The target is a bacterial PilZ domain-containing protein.

Target sequence: MRRTSLTGSERRTTQRFSMRLPLTVRWTTGAAVGETSTESRDVSSRGVYFFLSKDVKEGSPVEILLTLPNEITLAGPVRVRCLGRVQRTEPREEGAVGVVAAIERYEFLRSEE

Starting minibinder sequence: QSIFAYFSSKGSKKELLEQFKAFLEWYKSGLKALYEQYKEEKDPELKKLFKKLFEGMLKNEAPFEELYKKYKKQ

Predicted structure:
């Protein structure tokens, strides 16, 4: 059965929540690779919002290593590899850039010691 | 440390309730993704690991749902 597609203006607001989770973010621009540690500002089932100190191009592939703390898992900290793309960026104060990453795939990783 | 330390703790009762609802939906989506990964995992050691992880995270769902129901009712 095929789902009916709606325009962006007709979609309900994406449900998201303001949670600070540790992130390691990697992105590519041509041959160059950027990597930084940060934390999420907002999380949803569709993506993650965080700040970078460098501009990134919309559509760029991004890899996010997200840590779910024990308080969430009750099984120790859990790493999740999130593969996606930069969906949107917004300028912020002091040269910071807000980045909305749309996540296309999730992969739970082996627990660390 | 409480799960609430990871949230923005400021806001009205209505805003906090909405954030909890969004968190629960995200949590259930993650459980579904983990279960799918477990089903497709062919390495028996990893399959065991993901099953244990799924079971642990599944146990934590009910306490979160109870908090949501309790808060909504008040």
């Amino acid at each position: 059965m095929r789902r009916t597609s709606l325009t962006g203006s007709e979609r309900r607001t994406t449900q998201r929540f303001s949670m600070r989770l540790p992130l390691t973010v990697r992105w590519t621009t041509g041959a160059a690779v950027g990597e930084t540690s940060t934390e999420s500002r907002d999380v949803s089932s569709r993506g993650v919002y965080f700040f970078l100190s460098k501009d990134v191009k919309e559509g760029s592939p991004v890899e996010i290593l997200l840590t779910l703390p024990n308080e969430i898992t009750l099984a120790g900290p859990v790493r999740v590899r999130c593969l996606g793309r930069v969906q949107r960026t917004e300028p912020r104060e002091e040269g910071a850039v807000g980045v909305v990453a749309a996540i296309e795939r999730y992969e739970f990783l082996r627990s660390e010691e | 440390q409480s799960i609430f330390a990871y949230f923005s703790s400021k806001g009205s009762k209505k805003e906090l309730l909405e954030q909890f609802k969004a968190f629960l939906e995200w949590y259930k989506s993650g459980l579904k993704a983990l279960y799918e990964q477990y089903k497709e995992e062919k390495d028996p050691e990893l399959k065991k690991l993901f099953k244990k992880l799924f079971e642990g995270m599944l146990k934590n769902e009910a306490p979160f749902e109870e908090l949501y129901k309790k808060y909504k009712k008040q």

All structures and binding effects described here are computed predictions, not measurements.

The first step makes G56S in the binder's second helix, where glycine only grazes target T73 and L74. The mutant comes out ahead in the prediction and becomes the working design. Serine hydrogen-bonds to the backbone of these residues, which probably helps anchor the helix at this stage, although binder W26 loses contact with target L21.

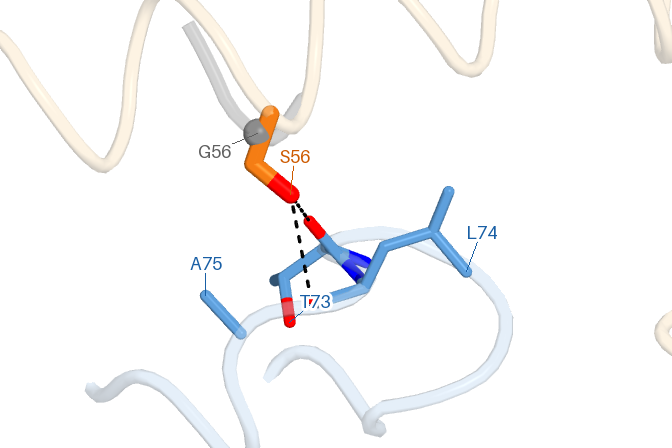
G56S beside target T73, L74 and A75, with the old side chain in gray, the new one in orange and target residues in blue. Only one of the repeated predictions is pictured each time, with dashes for its possible hydrogen bonds; the text goes by what most predictions agree on, which may be fewer bonds.

W26I/S56L alters both helices. In the first, W26 lies against target F17, V43, S44 and L68, while S56 holds the backbone of target T73 and L74. The pair is expected to hurt severely and is discarded. The complex cannot be modelled with confidence, so there are no new contacts to interpret. Isoleucine may be too small to replace the indole ring, or leucine too bulky for its site, but the effects cannot be separated.

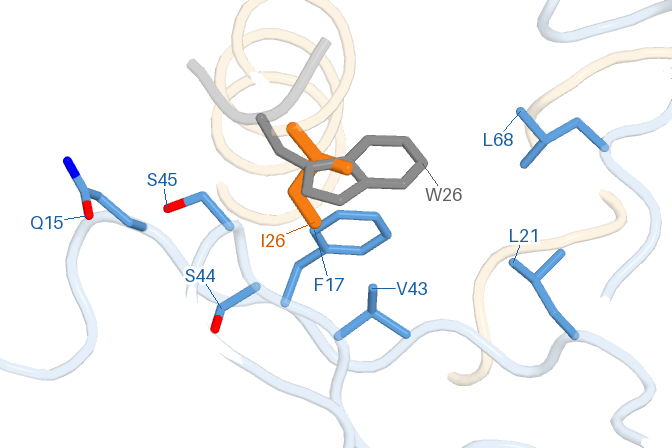
W26I with target Q15, F17, L21, V43, S44, S45 and L68.

G30L adds a side chain one helical turn beyond W26, where glycine scarcely reaches target F108. This mutation is expected to help, and it is kept. Leucine packs against target L68, Y106 and F108, while binder W26 regains target L21 and binder A33 meets target Y106. The likely benefit is that leucine fills a hydrophobic space that glycine leaves empty; it also generally suits a helix better.

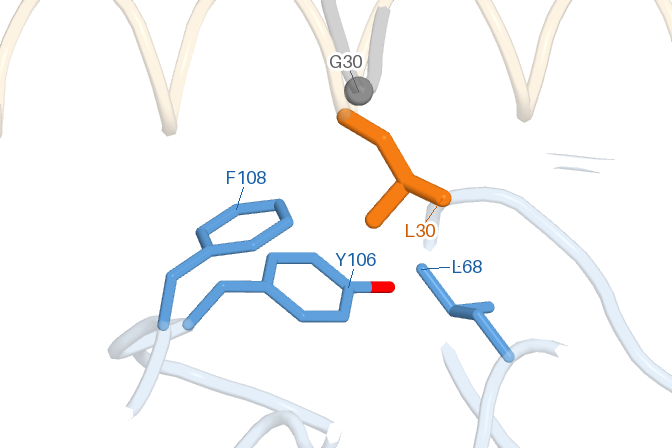
G30L with target L68, Y106 and F108.

Y6F removes a hydroxyl from the binder's N-terminal loop. The tyrosine rests on target M19, P69 and E71, hydrogen-bonds to E71 and pairs its backbone with that of R20. The prediction is essentially unchanged, and the working design keeps Y6. Phenylalanine preserves the packing without the hydrogen bonds, suggesting that those bonds add little.

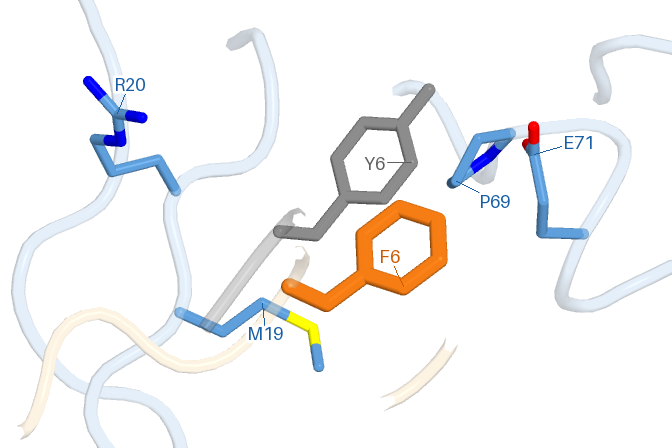
Y6F near target M19, R20, P69 and E71.

In the second helix, N60W replaces an asparagine that hydrogen-bonds to the backbone of target E71 and I72 and leans on L74. The variant comes out behind in the prediction and is dropped. Tryptophan still touches L74, and binder W26 picks up target S45, but the bonds from position 60 disappear. A small amide probably satisfies this stretch of target backbone in a way that a bulky ring cannot.

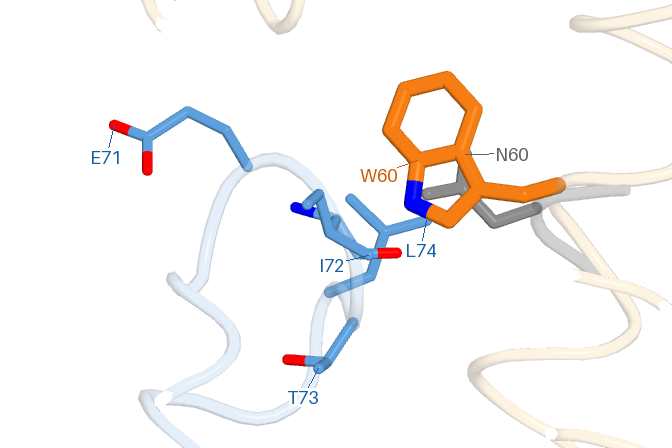
N60W alongside target E71, I72, T73 and L74.

The next step, S29A, changes a first-helix serine that only brushes target S45. It is expected neither to help nor to hurt, and is not adopted. Alanine makes the same marginal contact, so the hydroxyl seems to matter little.

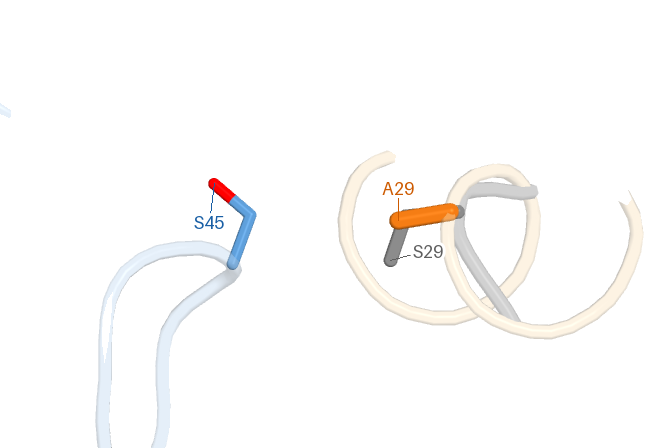
S29A next to target S45.

Y6M/L53Y combines a loop mutation with one in the second helix. Y6 has its packing on target M19, P69 and E71 and its bonds to R20 and E71, while L53 touches target V78. Together the mutations come out ahead in the prediction, and both enter the working design. Methionine lies against target M19, E71 and I72, and the new tyrosine spans A75 and V78. Binder S56 trades its hydrogen bonds for packing on target L74 and A75, binder W26 gains target S45, and binder I3 loosens from target I72. Broader hydrophobic coverage may explain the gain, though neither mutation can be credited alone.

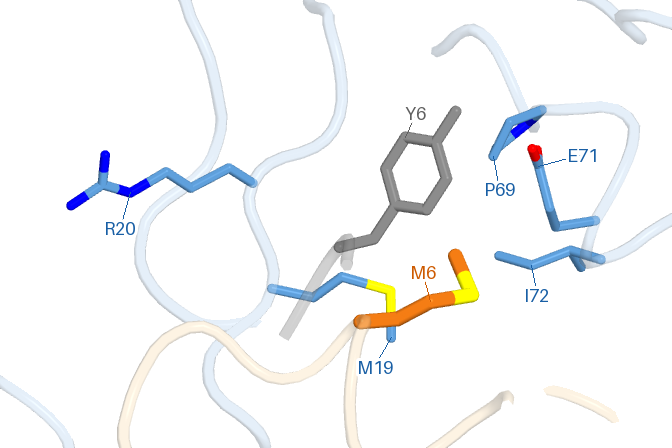
Y6M with target M19, R20, P69, E71 and I72.

P63K replaces a second-helix proline that has no consistent contact with the target. The mutation is expected to help and is carried forward. Lysine only skims target L74, so the contacts do not explain the result. One possibility is that removing proline, which lacks a backbone amide hydrogen, steadies the helix that presents N60.

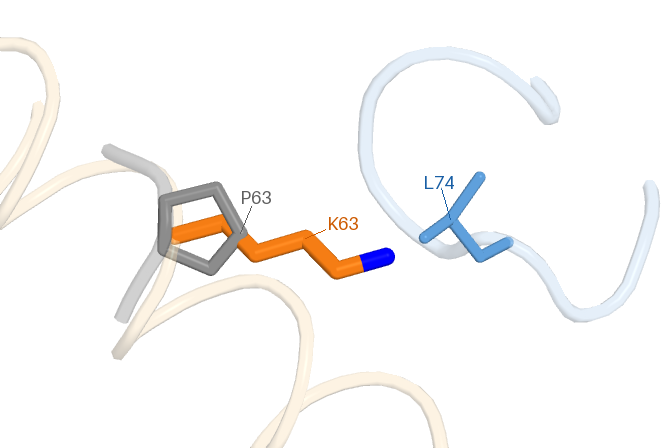
P63K near target L74.

Back in the N-terminal loop, S8Q changes a serine that hydrogen-bonds to the backbone of target S18 and touches R20. The two designs come out level in the prediction, so serine stays. Glutamine retains the backbone-to-backbone bond and packs on S18 and R20. The main-chain pairing, available to either residue, is probably what counts here.

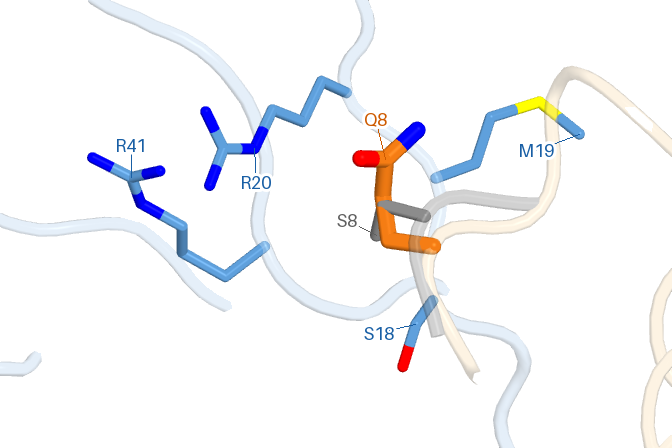
S8Q with target S18, M19, R20 and R41.

L46T puts a smaller, polar residue where the binder's second helix meets target R110. No appreciable effect is predicted, and the mutation is left out. Threonine maintains that contact, while binder W26 adds target L66. The site appears not to need the full bulk of leucine.

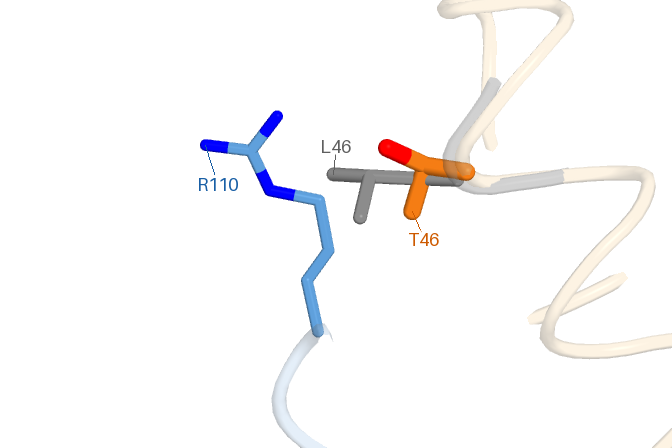
L46T beside target R110.

M6W/F50W enlarges two binder residues: M6, which touches target M19, E71 and I72, and F50, which rests on target F108 from the second helix. The combination comes out behind in the prediction and is set aside. W6 packs on target M19, P69 and E71 and bonds to E71, and W50 reaches F108 and R110. Although binder I3 and F64 gain target I72, binder W26, L30 and L49 lose target L21, F108 and R110, respectively. The added bulk may disturb neighbouring packing, but either mutation could be responsible.

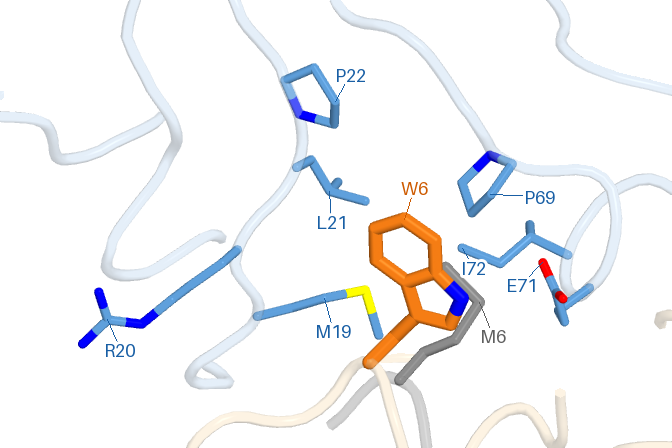
M6W among target M19, R20, L21, P22, P69, E71 and I72.

L46M/N60Q makes conservative changes to the leucine on target R110 and the asparagine bonded to the backbone of target E71 and I72. The prediction shows no clear difference, and neither is retained. Methionine still meets R110, while glutamine keeps the E71 bond and L74 packing but gives up the I72 bond. Binder L30 loses target L68, and binder D43 its salt bridge to target R110. Set beside N60W, this suggests that an amide still able to bond to the backbone is sufficient.

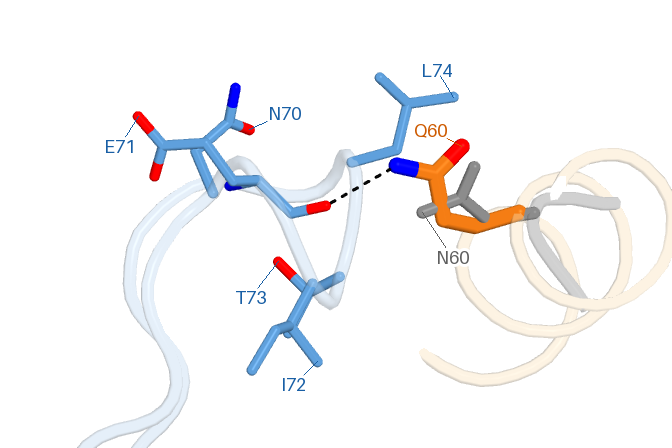
N60Q with target N70, E71, I72, T73 and L74.

I3V/F50W shortens a loop residue in faint contact with target M19 and I72, and enlarges the ring resting on target F108. This pairing is expected to hurt, so the working design stands. Valine makes no lasting contact, and tryptophan touches target V78 and F108. New contacts appear, including a salt bridge from binder E41 to target R110, but binder M6 loses target E71, and W26 and L30 again lose target L21 and F108. The recurrence points to crowding by W50, although that mutation is not tested alone.

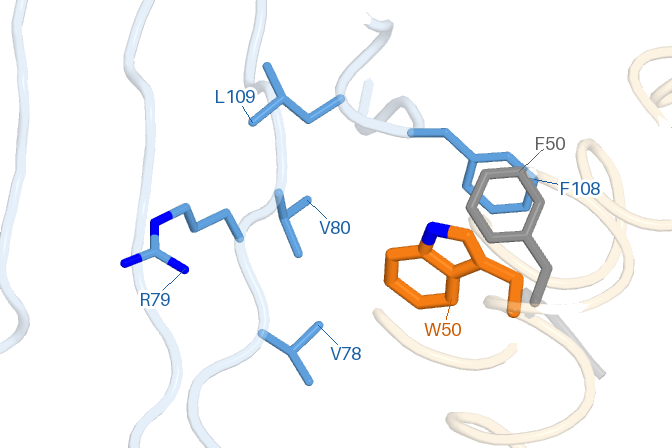
F50W with target V78, R79, V80, F108 and L109.

S56G restores the original glycine at a position that now packs on target L74 and A75. It comes out about even in the prediction, and S56 remains. Glycine makes only glancing contacts, and binder Y53 and L30 lose target A75 and L68, but binder M57 forms a main-chain hydrogen bond with target T73. Serine's early advantage seems to depend on context, perhaps because its own hydrogen bonds are already gone after Y6M/L53Y.

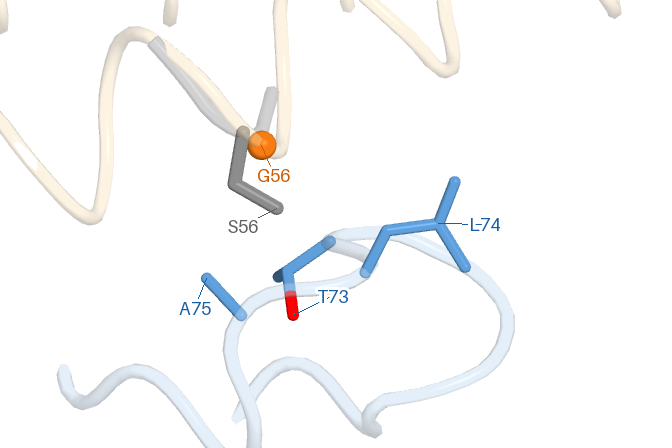
S56G beside target T73, L74 and A75.

Q37K introduces a positive charge in the first helix, where glutamine lies against target E107 and F108 and hydrogen-bonds to the F108 backbone. In the prediction the mutant falls behind, and it is rejected. Lysine keeps only the F108 packing and forms no salt bridge with E107. Binder A33 gains target F108, but W26 and L30 lose target L21 and L68. A well-placed amide is apparently worth more here than a complementary charge.

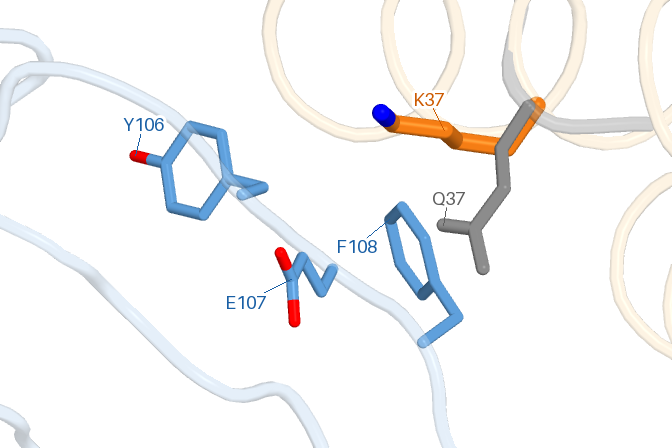
Q37K facing target Y106, E107 and F108.

L49V trims a second-helix leucine that contacts target R110. The expected effect is neutral, and leucine is kept. Valine still reaches R110, while binder Y53 leaves target A75 and bonds to the backbone of L109 and S111, and binder D43 loses its salt bridge. These gains and losses may cancel.

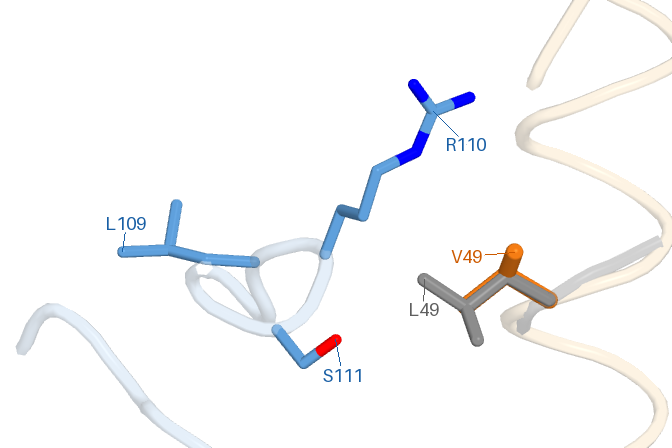
L49V with target L109, R110 and S111.

A22V enlarges a first-helix alanine seated against target Q15, R16 and F17. The variant comes out neither ahead nor behind in the prediction and is not taken up. Valine touches the same residues, and binder W26 adds target L66, so there seems to be room for a branched side chain but little benefit from it.

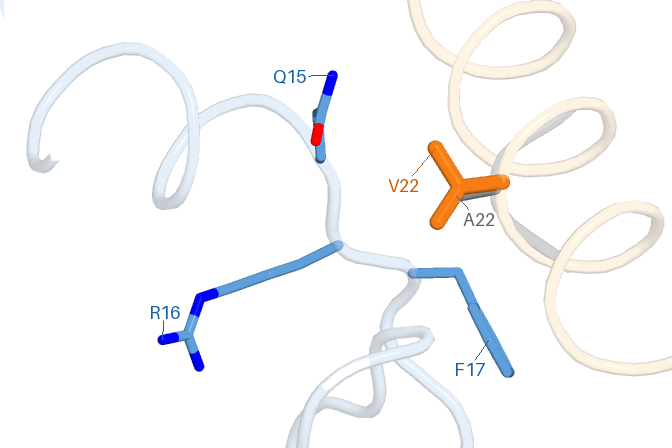
A22V against target Q15, R16 and F17.

The best design overall carries Y6M/G30L/L53Y/G56S/P63K. It comes out far ahead of the starting design in the prediction, and its interface is modelled with confidence.

Final sequence: QSIFAMFSSKGSKKELLEQFKAFLEWYKSLLKALYEQYKEEKDPELKKLFKKYFESMLKNEAKFEELYKKYKKQ

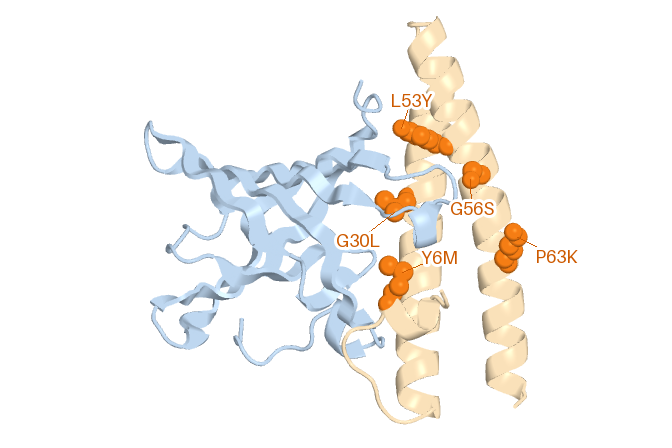
The final complex, with the target in pale blue, the binder in pale orange and side chains that differ from the start as orange spheres.

Against this target, the predictions favor a continuous hydrophobic face on the binder. F7, F23 and W26 gather around target F17, with W26 extending to L21, V43 and L68, and leucine at binder position 30 continues the surface to target Y106 and F108. Binder L34 and F50 also cover F108. Methionine at position 6 and tyrosine at 53 are favored as a pair, reaching target M19 and I72 and target A75 and V78, respectively.

Around this face, the predictions favor hydrogen bonds to the target backbone: glutamine at binder position 37 for target F108, an amide at 60 for the E71 region, and main-chain pairing between position 8 and target S18. Binder Q19 and Y27 make further backbone bonds, though neither is varied. Position 56 is suited by a small residue, and 63 does better with lysine than with proline, whereas 22, 29, 46 and 49 tolerate the modest changes tried. The changes to avoid, by the same predictions, are lysine at 37, tryptophan at 60, probably tryptophan at 50, and above all shrinking W26 while enlarging position 56.